# An antibody Fv against RNA-binding S4

The surface considered here is a patchwork of helix, strand and loop on RNA-binding S4, a protein from Bacteroidota. The sequence used may be one domain of it.

Target: MLEFELTEDYIELIKLLKVLQIAENGAMAKTLVENGEVVRNGEPESRKRAKIRKGEVIKVLGQTIKVI

Starting antibody Fv: VH: EVQLVESGPALVKPTQTLTLTCSFSGFSLSTSGMHVSWIRQPPGKALEWLALISVNSNDEYITYSSSLKTRLTISKDTSKSQVVLTMTNMDPVDTATYYCAREGTGSGRPIIGFDLWGRGTLVTVSS VL: QPVLTQPPSASGTPGQRVTISCSGSSSNIGLLFVSWYQQVPGTAPKLLIYGNNKRPSGVPDRFSGSKSATSASLAISGLQSEDEADYYCAALDLSGKIYRVFGGGTKLTVL

Predicted starting complex, target first:
Amino acid sequence: MLEFELTEDYIELIKLLKVLQIAENGAMAKTLVENGEVVRNGEPESRKRAKIRKGEVIKVLGQTIKVI
Amino acid sequence: EVQLVESGPALVKPTQTLTLTCSFSGFSLSTSGMHVSWIRQPPGKALEWLALISVNSNDEYITYSSSLKTRLTISKDTSKSQVVLTMTNMDPVDTATYYCAREGTGSGRPIIGFDLWGRGTLVTVSS
Amino acid sequence: QPVLTQPPSASGTPGQRVTISCSGSSSNIGLLFVSWYQQVPGTAPKLLIYGNNKRPSGVPDRFSGSKSATSASLAISGLQSEDEADYYCAALDLSGKIYRVFGGGTKLTVL
């Protein structure tokens, strides 16, 4: 499980994937989200600019991210 | 010492089910993104990925090769530090060295690659 | 199912730079990270490159990886006799459920 410490109110999903180096760039991040490869709190998330907040769990490419 | 060790039969008859066990040691199951894959290599031929399972005790993440999906089942026993692959309806073309390999994060970084491999076990399918 | 294409063979002399290509598609190399493996005959593969261009600890910096569009390249500078081996690229693929795909392998001969 990767942990991401959120210092703001939220982070956009595509930015989260880039910051953690799960996606190499924005195009990769957008494609992962749009293809339904991202699971947010147990449900598929297709909104690339979804606002992710503390306590959320993101799963993508077999990686689990806990936002703390 | 960090290692993976494959075990299973060296000889299987056509139509039989192959069961292979990957025993692993020396790395933590508490880290995120830890996966074990099975990969095979027919003699003198290329590597072929078969299946992947998360070895994290809190996650169930499984994927299979699309071409072999109906013949494969992968499972884990985290208490024994083992991953098991079964492959049904074996055929002589399935003769190969079967490897298990780890893919996952070291020190909290995602590693998208197989950074630790077992020595492999040769499985011959012959009557 | 997409196939990563590598030249079946490559060759070089000690001290030269050799590159090995890996051609894929927009559903794999064009979108997702590439890794490279070295396999000395009779042994298990060894990770050389992950995340397109990163080296794990213990891999010499004369091995490098790069990616452009839907193709990836492994470069070996300062070629040495012990580099004679088979080399495989690998990537994730999104054309169905996420799965891993290997290239067909390149046999490198050091002359």

Every structure and every effect on binding below came from computation, not experiment. Residues are numbered sequentially along each chain, and binder residues are marked VH or VL. Each design was made from, and compared with, the best so far, called the incumbent. The starting Fv, the first incumbent, could not be placed on the target with confidence.

## CDR-H1 and the surrounding loops

The first design combined VH serine 32 to tryptophan, VH tyrosine 61 to valine, VL leucine 32 to methionine and VL leucine 92 to isoleucine. Our calculations indicated that these mutations disfavored complex formation. The pose remained uncertain, so no contact could explain the decline.

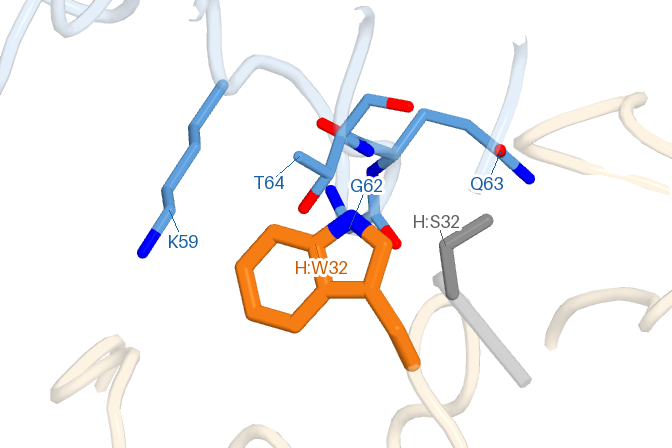
VH serine 32 to tryptophan near target Lys59, Gly62, Gln63 and Thr64, with the old binder laid onto the new pose, the old side chain gray, the new one orange and target residues blue. Throughout, dashed lines are the polar contacts of just the one model drawn; the text goes by what most predictions agree on, which may be fewer bonds.

The predicted effect of VH threonine 31 to glutamate on binding was neutral. The glutamate only grazed target Met1 and was not kept.

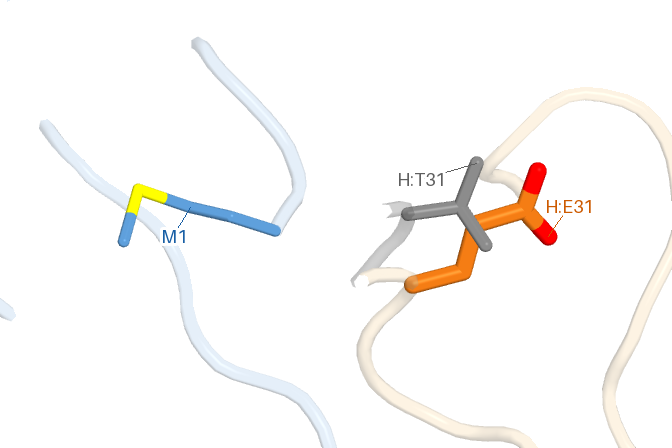
VH threonine 31 to glutamate beside target Met1.

For VH serine 32 to threonine, VH proline 110 to phenylalanine, VL phenylalanine 33 to glycine and VL leucine 92 to phenylalanine together, the model output was impaired binding. Again, no reliable pose emerged to show why.

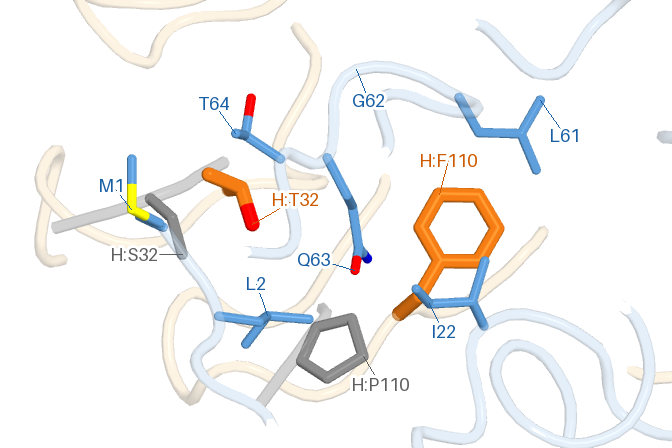
VH proline 110 to phenylalanine and serine 32 to threonine near target Met1, Ile22, Leu61 and Gln63.

With VH glycine 33 to glutamate and VL leucine 32 to threonine, predicted binding improved greatly, and this design became the incumbent. A defined interface appeared. VH Glu33 packed against target Met1 and Gln63 and hydrogen-bonded to the strand backbone at Thr64, while VL Thr32 rested on target Met28. Glutamate offered reach and a polar tip that glycine lacked, although the credit could not be divided between the mutations.

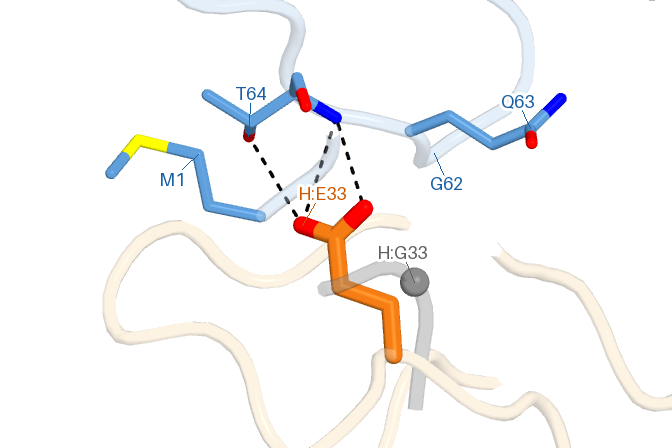
VH glycine 33 to glutamate beside target Met1, Gly62, Gln63 and Thr64.

## Across the target's helix and strand

For the variant with VH glutamate 33 to valine, VL leucine 31 to valine, VL asparagine 52 to glutamate and VL leucine 92 to valine, computed binding strength shrank sharply. VH Val33 lost the backbone hydrogen bond, VL Val31 was left skimming the helix, and VL Val92 made no steady contact. In CDR-L2, VL Asn52 had hydrogen-bonded to target Glu24. The glutamate did not, plausibly because like charges repel.

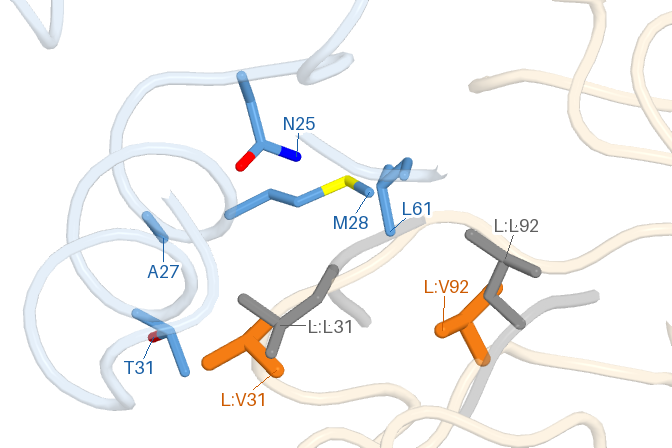
VL leucines 31 and 92 to valine near target Ala27, Met28, Thr31 and Leu61.

Following VH tyrosine 61 to phenylalanine, VL threonine 32 to serine, VL phenylalanine 33 to tyrosine and VL asparagine 52 to valine, the Fv was predicted to bind less tightly. VH Phe61 and VL Ser32 preserved their packing, and VL Tyr33 traded packing on target Gln21 for a hydrogen bond to its backbone. VL Val52 could not hydrogen-bond to target Glu24, a possible source of the decline.

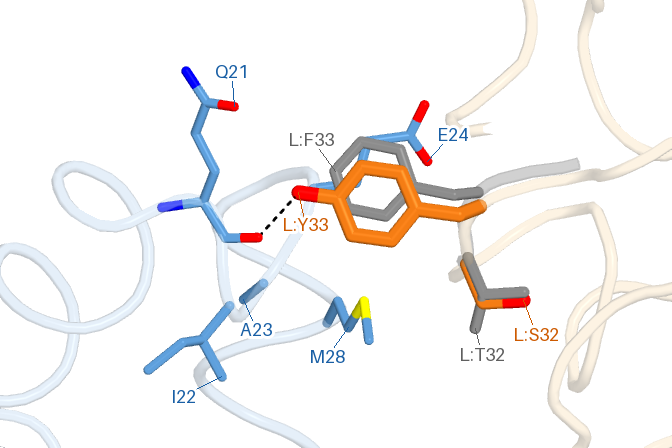
VL phenylalanine 33 to tyrosine and threonine 32 to serine near target Gln21, Ala23, Glu24 and Met28.

Our calculations indicated that VH glutamate 33 to tyrosine was neutral toward complex formation. Tyrosine packed on target Gln63 and Thr64 and retained the bond to the Thr64 backbone. This suggested that reach and hydrogen bonding mattered more than charge. Glutamate stayed.

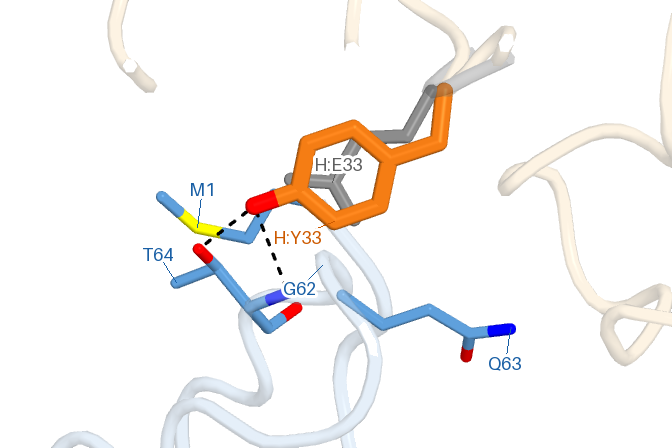
VH glutamate 33 to tyrosine beside target Met1, Gln63 and Thr64.

## CDR-L3 and CDR-H2

The modelled effect of VL leucine 94 to asparagine on binding was strongly detrimental. This CDR-L3 leucine had packed on target Thr31 and Leu32, its backbone hydrogen-bonding to Asn35. Asparagine still bonded to target Asn35 but gave up the packing, implying that this helical patch needed a nonpolar partner.

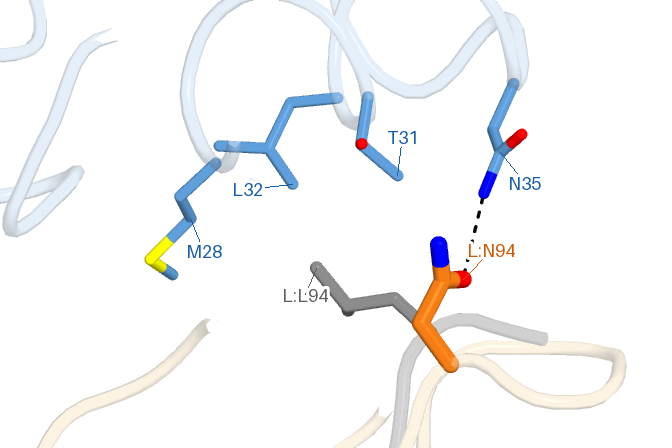
VL leucine 94 to asparagine beside target Met28, Thr31, Leu32 and Asn35.

Model output for VH tyrosine 61 to isoleucine, VH glycine 108 to alanine, VL glycine 30 to aspartate and VL isoleucine 98 to arginine showed severely impaired binding. The pose became uncertain again. VH Tyr61 and VL Ile98 had both packed on target Leu61, so disturbing that hydrophobic contact may have contributed.

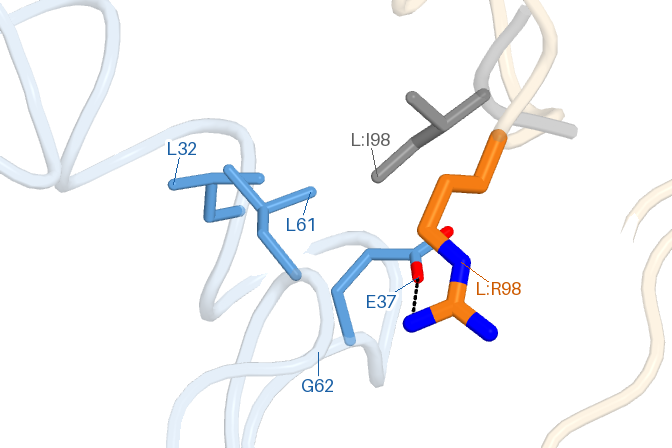
VL isoleucine 98 to arginine near target Leu32, Glu37, Leu61 and Gly62.

With VH tyrosine 61 to aspartate and VH glycine 106 to asparagine, predicted binding weakened. The tyrosine, in CDR-H2, had covered target Leu61 and Gly62, whereas the short, charged aspartate made no lasting contact. VH position 106 lacked steady contact before and after, making the lost ring the likelier cause.

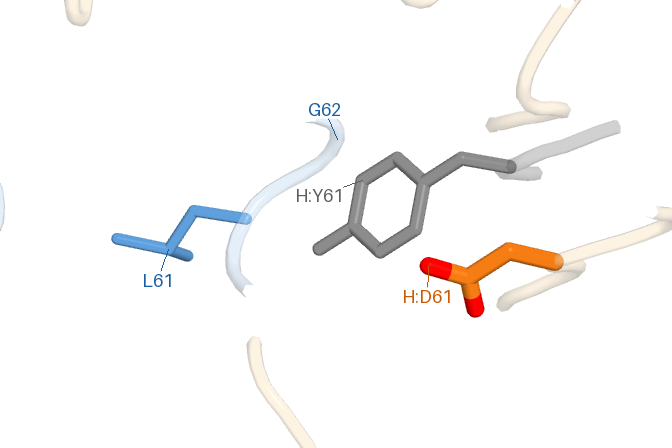
VH tyrosine 61 to aspartate near target Leu61 and Gly62.

For the VL isoleucine 98 to proline variant, computed binding strength grew, making it the new incumbent. Proline packed on target Glu37 and Leu61, as isoleucine had. Nearby, VL Leu92 now packed on target Leu61 and VL Leu94 on target Met28. Because proline restricts the backbone, it may have held CDR-L3 in a shape that seated these leucines better.

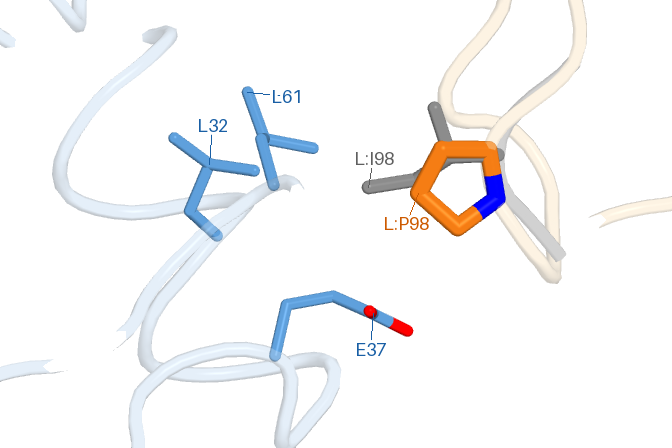
VL isoleucine 98 to proline beside target Leu32, Glu37 and Leu61.

## The helical face and the Leu61 loop

Following VL leucine 31 to phenylalanine and VL phenylalanine 33 to tyrosine, the Fv was expected to bind far less tightly. VL Phe31 still lay on target Ala27 and Thr31. VL Tyr33 bonded to the target Gln21 backbone but stopped packing on Gln21 and Ala23. The added bulk may have fitted poorly, though the contacts did not fully explain so large a loss.

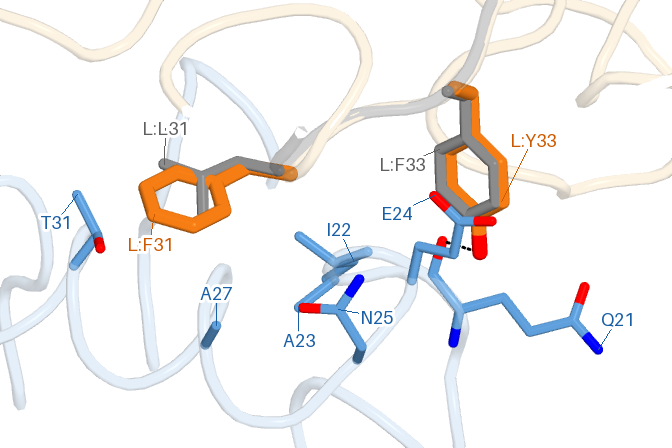
VL leucine 31 to phenylalanine and phenylalanine 33 to tyrosine near target Gln21, Ala23, Glu24, Ala27 and Thr31.

Our calculations indicated that VH histidine 35 to aspartate with VH proline 110 to alanine strongly disfavored complex formation. The histidine had packed on target Gly62 and bonded to its backbone, but aspartate only brushed that loop. In CDR-H3, VH Ala110 met target Ile22 instead of Gln21, and the bond from VH Glu33 moved from target Thr64 to Met1. The heavy chain's footing had apparently shifted.

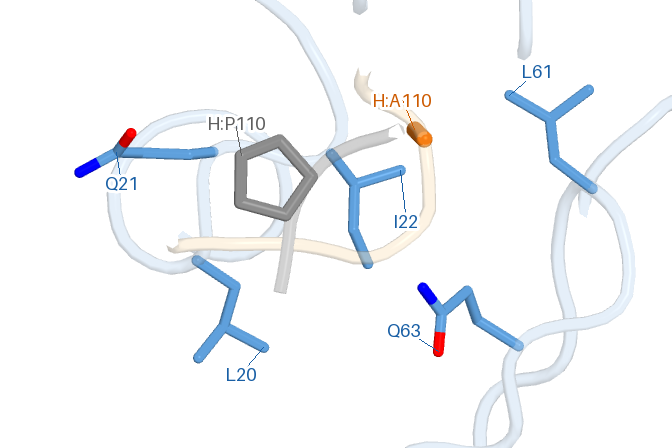
VH proline 110 to alanine near target Gln21, Ile22, Leu61 and Gln63.

The predicted effect of VL threonine 32 to isoleucine on binding was markedly detrimental. Isoleucine still packed on target Met28, but VL Phe33 lost target Ala23, VL Leu94 lost target Met28, and VH Glu33 lost its bond to target Thr64. Replacing a hydroxyl with a larger nonpolar group seemed to have unsettled the whole interface.

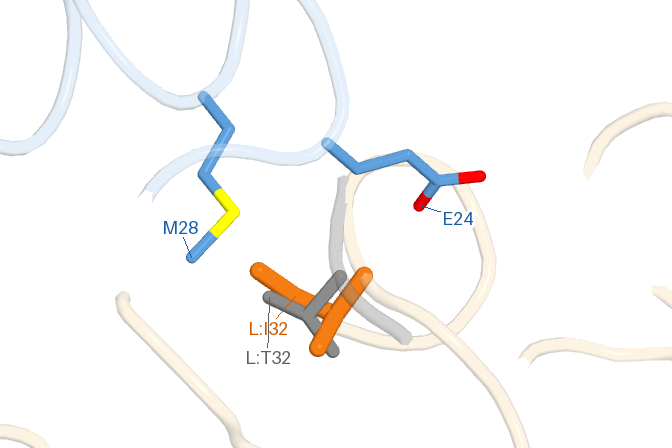
VL threonine 32 to isoleucine beside target Glu24 and Met28.

Model output for VL glycine 96 to serine was essentially unaltered binding. Either residue made only glancing contact with target Asn35, as suited a peripheral position, and glycine was retained.

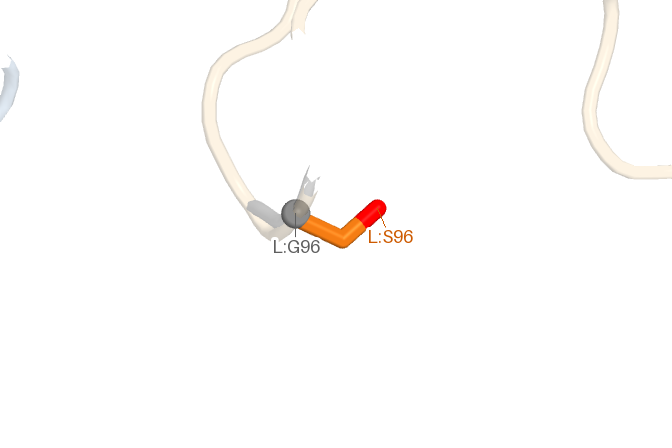
VL glycine 96 to serine, with no target residue close enough to be drawn.

## The Lys59 strand and neighboring contacts

With VH aspartate 59 to alanine, VH tyrosine 61 to threonine, VL phenylalanine 33 to tyrosine and VL leucine 92 to phenylalanine, modelled binding weakened greatly. VH Ala59 forfeited a salt bridge to target Lys59. VH Thr61 and VL Phe92 lost their hold on target Leu61, and VL Leu94 left target Met28. VL Tyr33 kept its packing and bonded to the target Gln21 backbone, evidently without making up the difference.

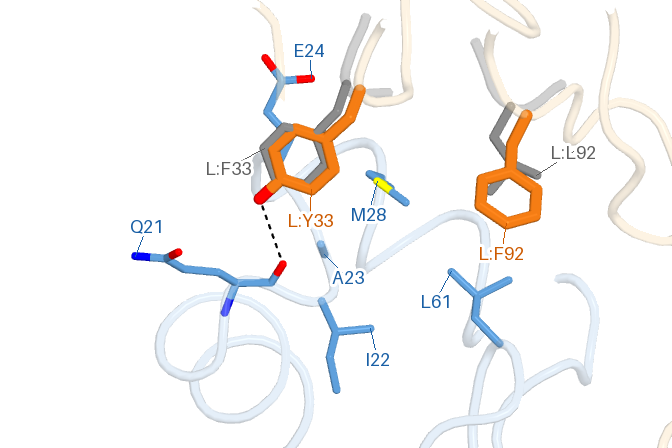
VL phenylalanine 33 to tyrosine and leucine 92 to phenylalanine near target Gln21, Glu24, Met28 and Leu61.

For the variant with VH histidine 35 to leucine, serine 54 to asparagine, threonine 105 to glutamine and arginine 109 to glutamine, predicted binding strength grew, and it became the incumbent. VH Leu35 packed on target Gly62 without histidine's hydrogen bond, which was thus apparently dispensable. VH Asn54 newly grazed target Gly62, VH Gln109 stayed marginal near target Leu2, and VH Gln105 made no steady contact. These small differences did not explain the gain.

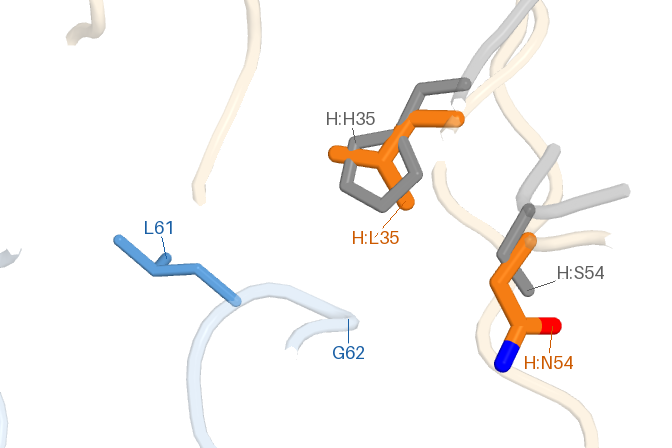
VH histidine 35 to leucine and serine 54 to asparagine near target Leu61 and Gly62.

Following VH aspartate 59 to glutamate and VL threonine 32 to lysine, the Fv was predicted to bind much less tightly. The salt bridge to target Lys59 survived, and VL Lys32 still packed on target Met28. VL Leu31 also reached that methionine, while VL Phe33 gained a backbone bond to target Glu24 but lost Ala23. That loss echoed the isoleucine variant and suggested crowding at VL position 32, although the glutamate could not be excluded.

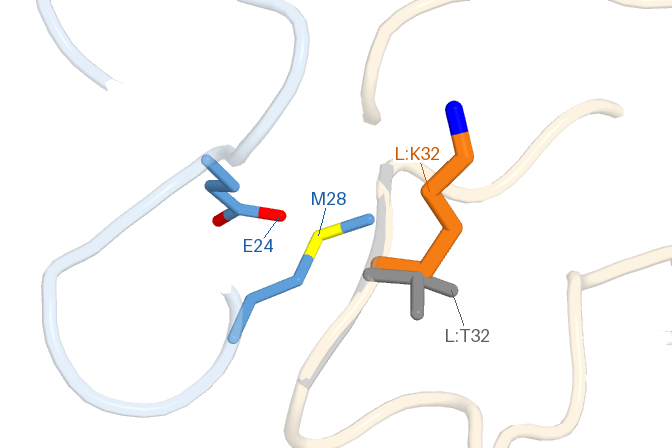
VL threonine 32 to lysine beside target Glu24 and Met28.

## The assembled interface

The best design overall carried VH Glu33, Leu35, Asn54, Gln105 and Gln109 with VL Thr32 and Pro98. It had a confident modelled interface and was predicted to bind far better than the starting Fv.

Final Fv: VH: EVQLVESGPALVKPTQTLTLTCSFSGFSLSTSEMLVSWIRQPPGKALEWLALINVNSNDEYITYSSSLKTRLTISKDTSKSQVVLTMTNMDPVDTATYYCAREGQGSGQPIIGFDLWGRGTLVTVSS VL: QPVLTQPPSASGTPGQRVTISCSGSSSNIGLTFVSWYQQVPGTAPKLLIYGNNKRPSGVPDRFSGSKSATSASLAISGLQSEDEADYYCAALDLSGKPYRVFGGGTKLTVL

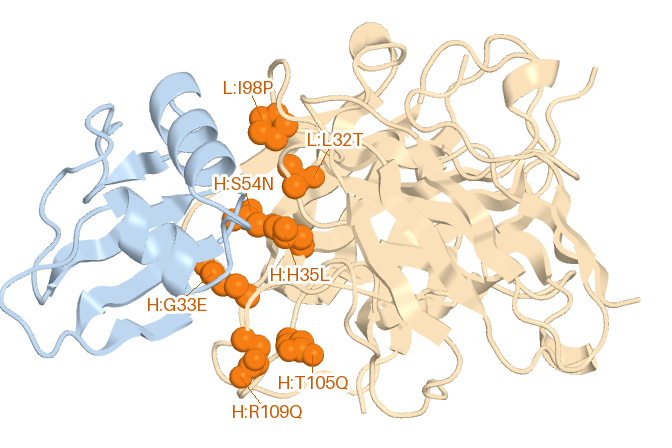
The final complex, with the target pale blue, the binder pale orange and side chains that differ from the start as orange spheres.

Along the target's helix, the predictions favored leucine at VL 94 against Met28, Thr31 and Leu32, leucine at VL 31 against Ala27 and Thr31, and a compact threonine at VL 32 against Met28. On the preceding loop, VL Phe33 and VH Pro110 supplied packing, while target Glu24 took a hydrogen bond from VL Asn52 and a salt bridge from framework VL Lys67.

Around target Leu61 and Gly62, the favored partners were largely nonpolar: VH Tyr61 and Leu35, and VL Leu92 and Pro98. On the flanking strands, the models favored an acidic VH 59 opposite target Lys59 and a long, hydrogen-bonding side chain at VH 33 opposite target Thr64, with the VH Ile111 backbone bonding to target Gln63.

The clearest things to avoid, by these predictions, were a polar asparagine at VL 94 and a larger residue at VL 32. Designs that removed the ring at VH 61, placed aspartate at VH 35, replaced VL Asn52 or put tyrosine at VL 33 also fared worse, but always alongside other mutations, so those cautions remained tentative.